Designing a nanobody against SUS1

A surface that mixes oily and charged side chains poses a chemical problem: a binder must cover the nonpolar patches without stripping water from polar groups that then find no partner. The site here is such a surface, a largely helical part of the transcription and mRNA export factor SUS1 from the Pichia/Candida clade. Every structure and binding effect below is a computational prediction, with no experimental measurement behind it.

Target sequence: MSEIYTRIENELVSSGKYKELYNMLETELRNSGWYDNFLQTVQNTMEMTPDSELQFTKLVDSLQDKGIQTVPEEVKIKVLQKISEFLKDVIE

Starting nanobody: DVQLVESGGGLVQPGGSLRLSCAASGRTDSILITGWFRQAPGKEREFVVAILGNRPINDAVSLEGRFTISRDNAKNTVYLQINSLRPEDTAVYYCASMLFFFGLLNFSPEYFQYWGQGTLVTVSS

Numbering runs sequentially along each chain and follows no antibody scheme. Residues are the nanobody's unless marked as the target's. Each trial is compared with the template, the best design so far.

Trial 1, D29E+L52E+R55P, is far inferior by the score and yields no reliable pose. In the template, CDR2's L52 lies against target V42 and M46, while R55 pairs with target D51 and hydrogen-bonds to the backbone of target M46 and T49. Proline cannot supply those bonds, and glutamate probably suits the oily patch poorly. In CDR1, the replacement at 29 also alters a salt bridge partner of target R30.

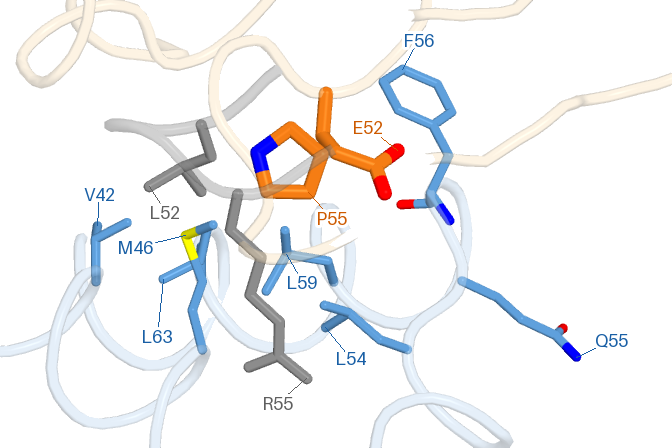
R55P and L52E near target V42, M46 and L54, with old side chains gray, new ones orange and target residues blue. Here and below, any dashes link polar atoms that lie close in one sampled model; the discussion ignores those that don't recur across predictions.

With L99V+F101Y+L105P in trial 2, predicted binding is much weaker. All three original CDR3 residues touch target Y22, and L105 also reaches target L21 and L25. Proline may distort the loop, but without a dependable pose the cause stays open.

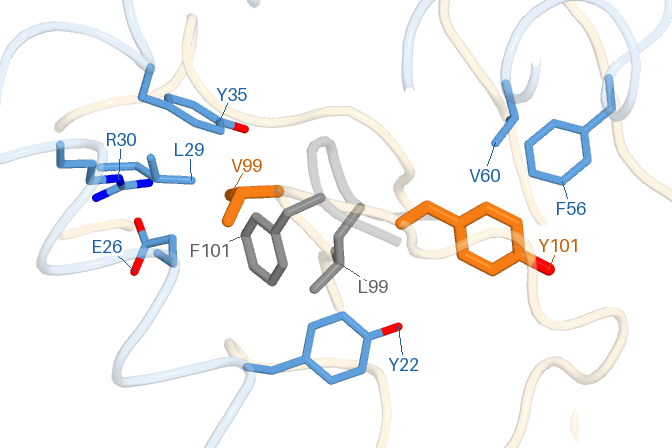
F101Y and L99V near target Y22, E26 and L29.

Trial 3, I57L+F107K+Y111W, is superior by the score and becomes the template. L57 keeps isoleucine's contacts with target L54, F56 and L59, while K107 gives up phenylalanine's hold on target E9, L12 and Y18. Where tyrosine only grazed target Q64, the larger W111 hydrogen-bonds to it and covers target V60. N58 and D59 also gain hydrogen bonds to target F56 and T57, respectively. These additions plausibly outweigh the loss.

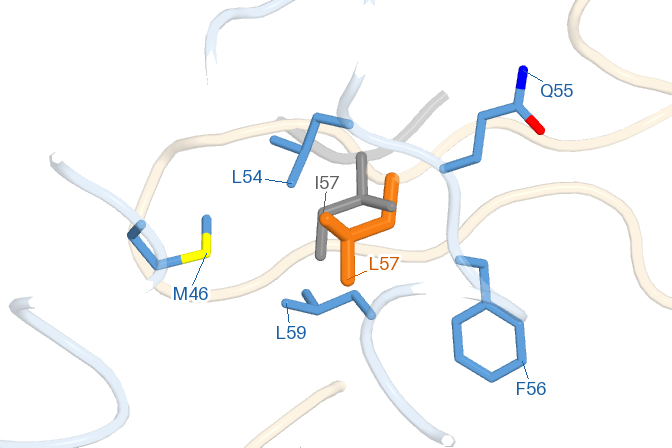
I57L beside target L54, F56 and L59.

Predicted binding is weaker for trial 4, D29S+F101I+W111S. Neither serine holds a lasting contact, so the tryptophan's packing and hydrogen bond disappear, a likely cost. Position 101 moves from target Y22, L25 and E26 to target W34, Y35 and F38.

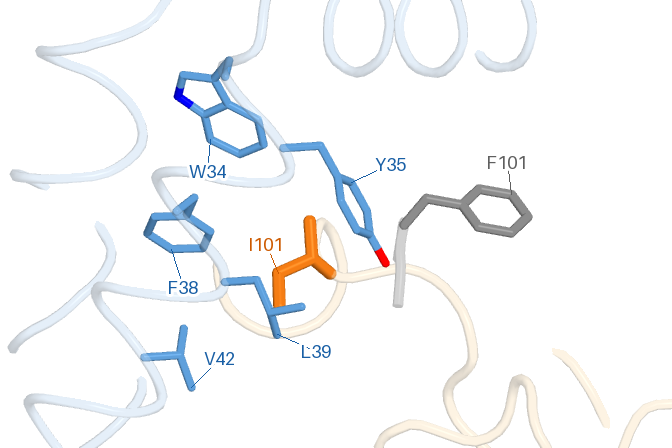
F101I near target W34, Y35 and F38, with the old binder overlaid on the new pose.

Trial 5, S30R+L32M+F101Y, is about level by the score, and the template stays. The new arginine trades serine's hydrogen bonds to target E26 and R30 for a salt bridge with target E26. M32 makes only glancing contact where leucine rested on target V42. Y101 still meets target Y22 and E26, so tyrosine seems tolerable in this combination.

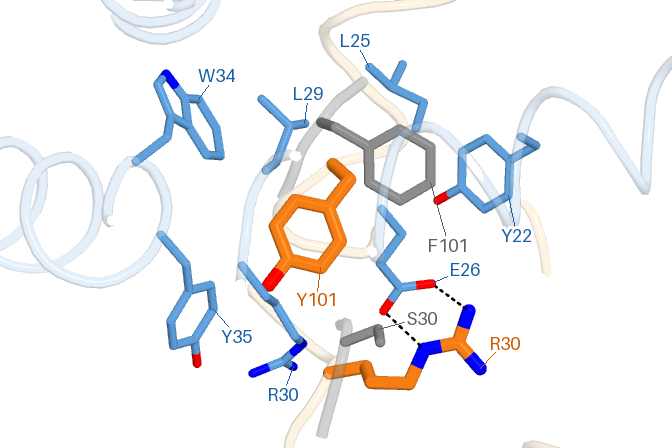
F101Y and S30R near target Y22, E26 and R30.

R55L+L57F+L99M, trial 6, makes predicted binding much weaker and leaves the pose uncertain. Leucine at 55 can form neither arginine's salt bridge nor its hydrogen bonds, and phenylalanine may crowd the space beside target L54, F56 and L59. L99 has no stable contact to lose.

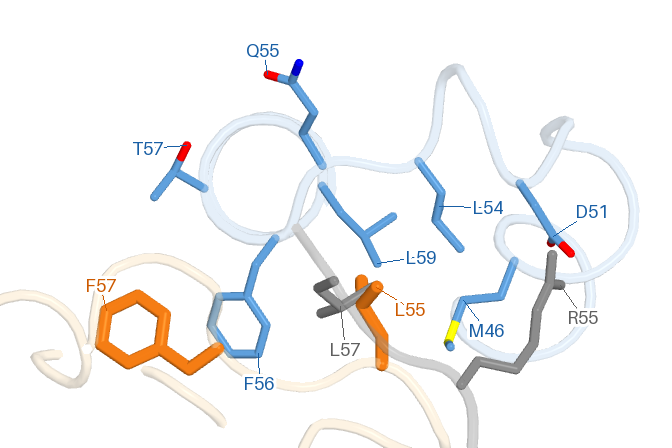
R55L and L57F near target D51, L54 and F56.

Trial 7, L57R+F101Y+L104M, is far inferior by the score, again with no trustworthy pose. Arginine would bring charge into the nonpolar patch that L57 covers, a plausible cause. However, methionine also replaces a leucine nestled among target L25, W34, I68 and V71.

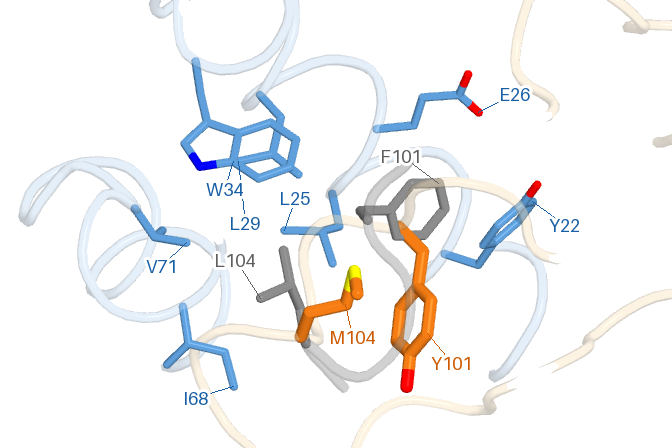
L104M and F101Y near target L25, W34 and I68, with the variant overlaid on the template's pose.

In trial 8, S30G+I33L+F101L, predicted binding is far weaker. Glycine forfeits serine's hydrogen bonds to target E26 and R30, while L33 still touches target F56. L101 leaves target Y22 and L25 for target L29 and W34, and packing by L32, M98 and F100 diminishes. The smaller side chain at 101 may seat the loop differently.

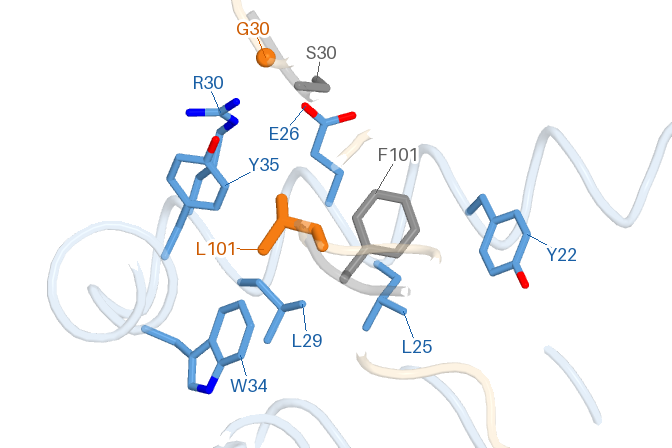
F101L and S30G near target E26, L29 and W34.

Trial 9, L99S+G103P+P109E, gives stronger predicted binding and is the new template. Glycine only brushed target Q64 and I68, whereas P103 fits against target W34, F38, Q64 and G67, with a backbone hydrogen bond to that glutamine. Proline may both fill space and stiffen the loop. F101 shifts from target Y22 toward target R30 and Y35. S99 and E109 touch little or nothing, though their share is not isolated.

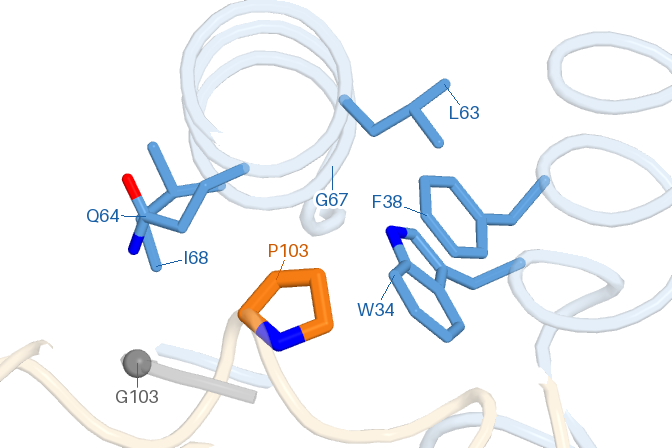
G103P among target W34, F38, Q64 and G67.

The design in trial 10, L52M+R55N+P103Y, is far inferior by the score. Its pose shifts, and M52 retains only target V42. N55 lacks arginine's salt bridge and its bonds to the target backbone. Y103 gains hydrogen bonds but loses target W34 and G67, suggesting that the new bonds do not repay the disrupted fit.

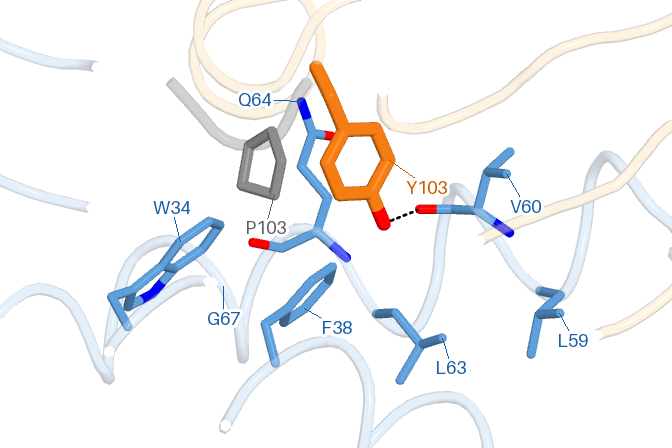
P103Y near target F38, V60 and Q64.

Predicted binding becomes much weaker with R55G+L57P+F112W in trial 11, and no convincing pose emerges. Glycine removes the arginine's whole network, and proline probably reshapes CDR2 beside target L54 and L59. Tryptophan adds bulk where F112 meets target F56, with unknown effect.

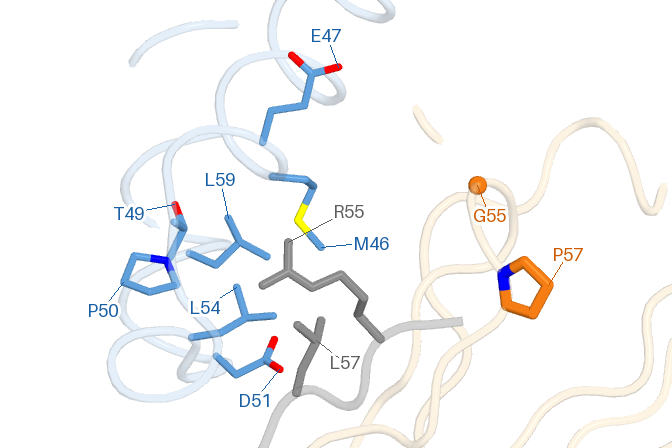
R55G and L57P near target M46, D51 and L54, with the variant overlaid on the template's pose.

Trial 12, P103N+L105G+W111E, proves far inferior by the score. N103 and E111 both hydrogen-bond to target Q64, but the packing of the proline and tryptophan is gone, and G105 lets go of target Y22. Polar bonds alone appear unable to replace that nonpolar cover.

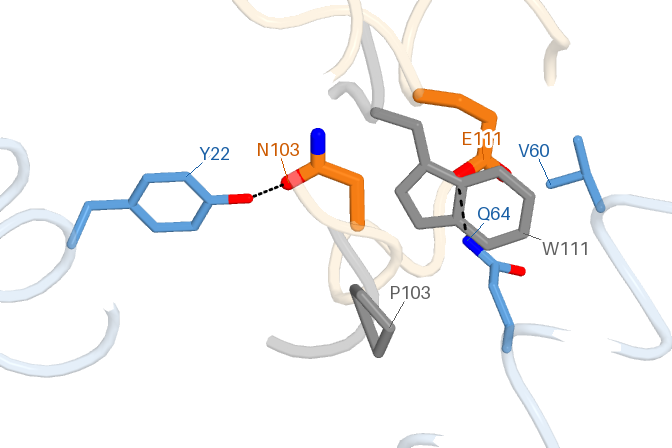
P103N and W111E near target V60 and Q64, with the old binder overlaid on the new pose.

For trial 13, D29S+L52F+D59Y, predicted binding is weaker. F52 adds target L59 to leucine's contacts, and position 29 remains marginal. Y59, however, loses aspartate's hydrogen bonds to the side chain and backbone of target T57, while P103 loses target W34 and its bond to target Q64. Those losses may outweigh the added packing.

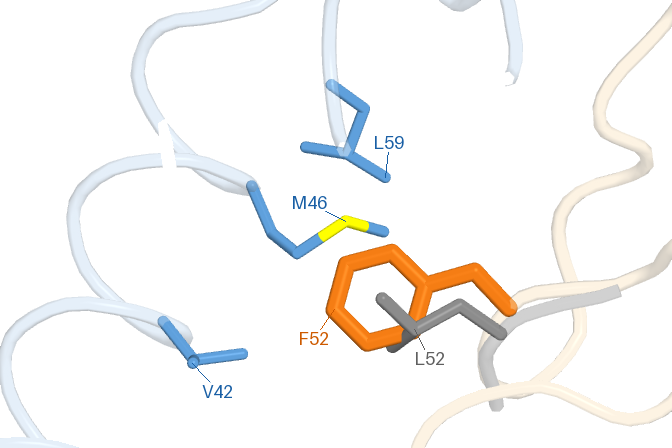
L52F beside target V42, M46 and L59.

Trial 14, F100L+L105F+S108G, is superior by the score and takes over as the template. L100 adds target F38 to its contacts with target Y35 and L39. F105 stays on target Y22 and gains a backbone hydrogen bond to target Q64. G108, like serine, makes no lasting contact. Elsewhere, K107 pairs with target D61, and W111 reaches target F56 and hydrogen-bonds to target Q64. A better-seated CDR3 seems to offset packing lost by L32, I33 and L52.

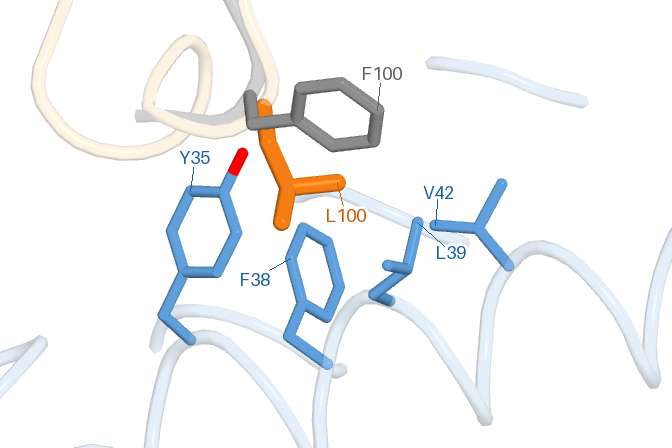
F100L beside target Y35, F38 and L39.

L32D+F101Y+F102D in trial 15 leaves predicted binding much weaker. D32 gains a hydrogen bond to target Y35, and Y101 keeps most of phenylalanine's contacts. D102 abandons target F38, V60, L63 and Q64 for target Y22, and packing by M98 and P103 suffers. Swapping a well-enclosed ring for a charge is the likeliest cause.

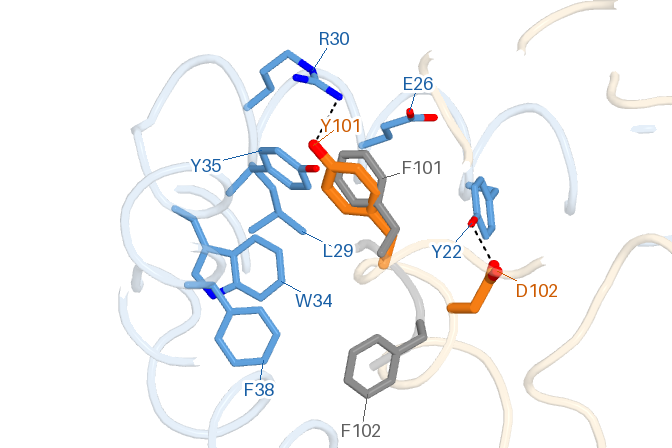
F101Y and F102D near target Y22, W34 and F38.

By the score, trial 16, R55K+F101A+L104K, is far inferior. The pose shifts, yet K55 preserves arginine's contacts except the bond to target T49. The larger losses are in CDR3, and probably matter more: A101 scarcely reaches the surface that phenylalanine covered, and K104 leaves target L25 and L29.

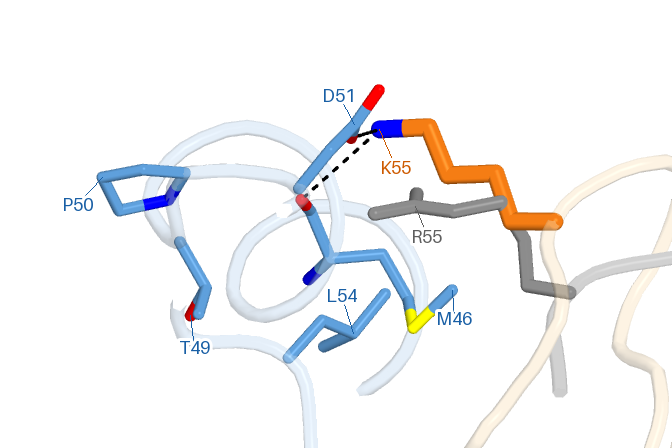
R55K near target M46, T49 and D51.

Trial 17, F105L+K107F+W111E, has weaker predicted binding. L105 keeps target Y22 but loses the backbone bond to target Q64. F107 exchanges the salt bridge with target D61 for contact with target Y18. E111 retains only target V60 from tryptophan's packing and sits near target D61, so attraction to that aspartate likely turns into repulsion.

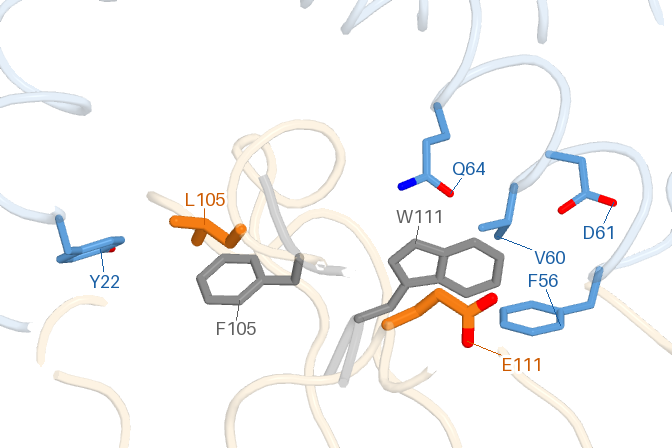
W111E and F105L near target Y22, V60 and D61.

The best design overall comes from trial 14. It carries I57L+F107K+Y111W, L99S+G103P+P109E and F100L+L105F+S108G, has a confidently modelled interface, and is far superior to the start by the score.

Final nanobody: DVQLVESGGGLVQPGGSLRLSCAASGRTDSILITGWFRQAPGKEREFVVAILGNRPLNDAVSLEGRFTISRDNAKNTVYLQINSLRPEDTAVYYCASMSLFFPLFNKGEEWFQYWGQGTLVTVSS

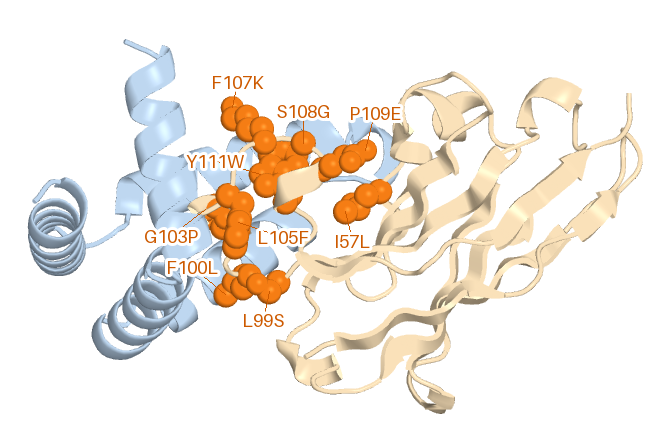
The final complex, with the target pale blue, the binder pale orange and side chains that differ from the start as orange spheres.

Because replacements come in groups, each preference is an inference. The predictions favor a nonpolar CDR3 core: leucine at 100 against target Y35, F38 and L39, an aromatic ring at 101, phenylalanine at 102, proline at 103, leucine at 104 and phenylalanine at 105 on target Y22. They favor tryptophan at 111 over target V60 and Q64, with lysine at 107 facing target D61.

In CDR2, they favor arginine at 55 for target D51 and the nearby backbone, leucine at 57 for target L54, F56 and L59, and aspartate at 59 for target T57. F47, A50, M98 and F112 complete the cover of target F56. The predictions disfavor charges at the nonpolar positions 52, 57, 102 and 104, smaller side chains at 101, 105 and 111, an acid beside target D61, and trading a snug nonpolar fit for extra hydrogen bonds.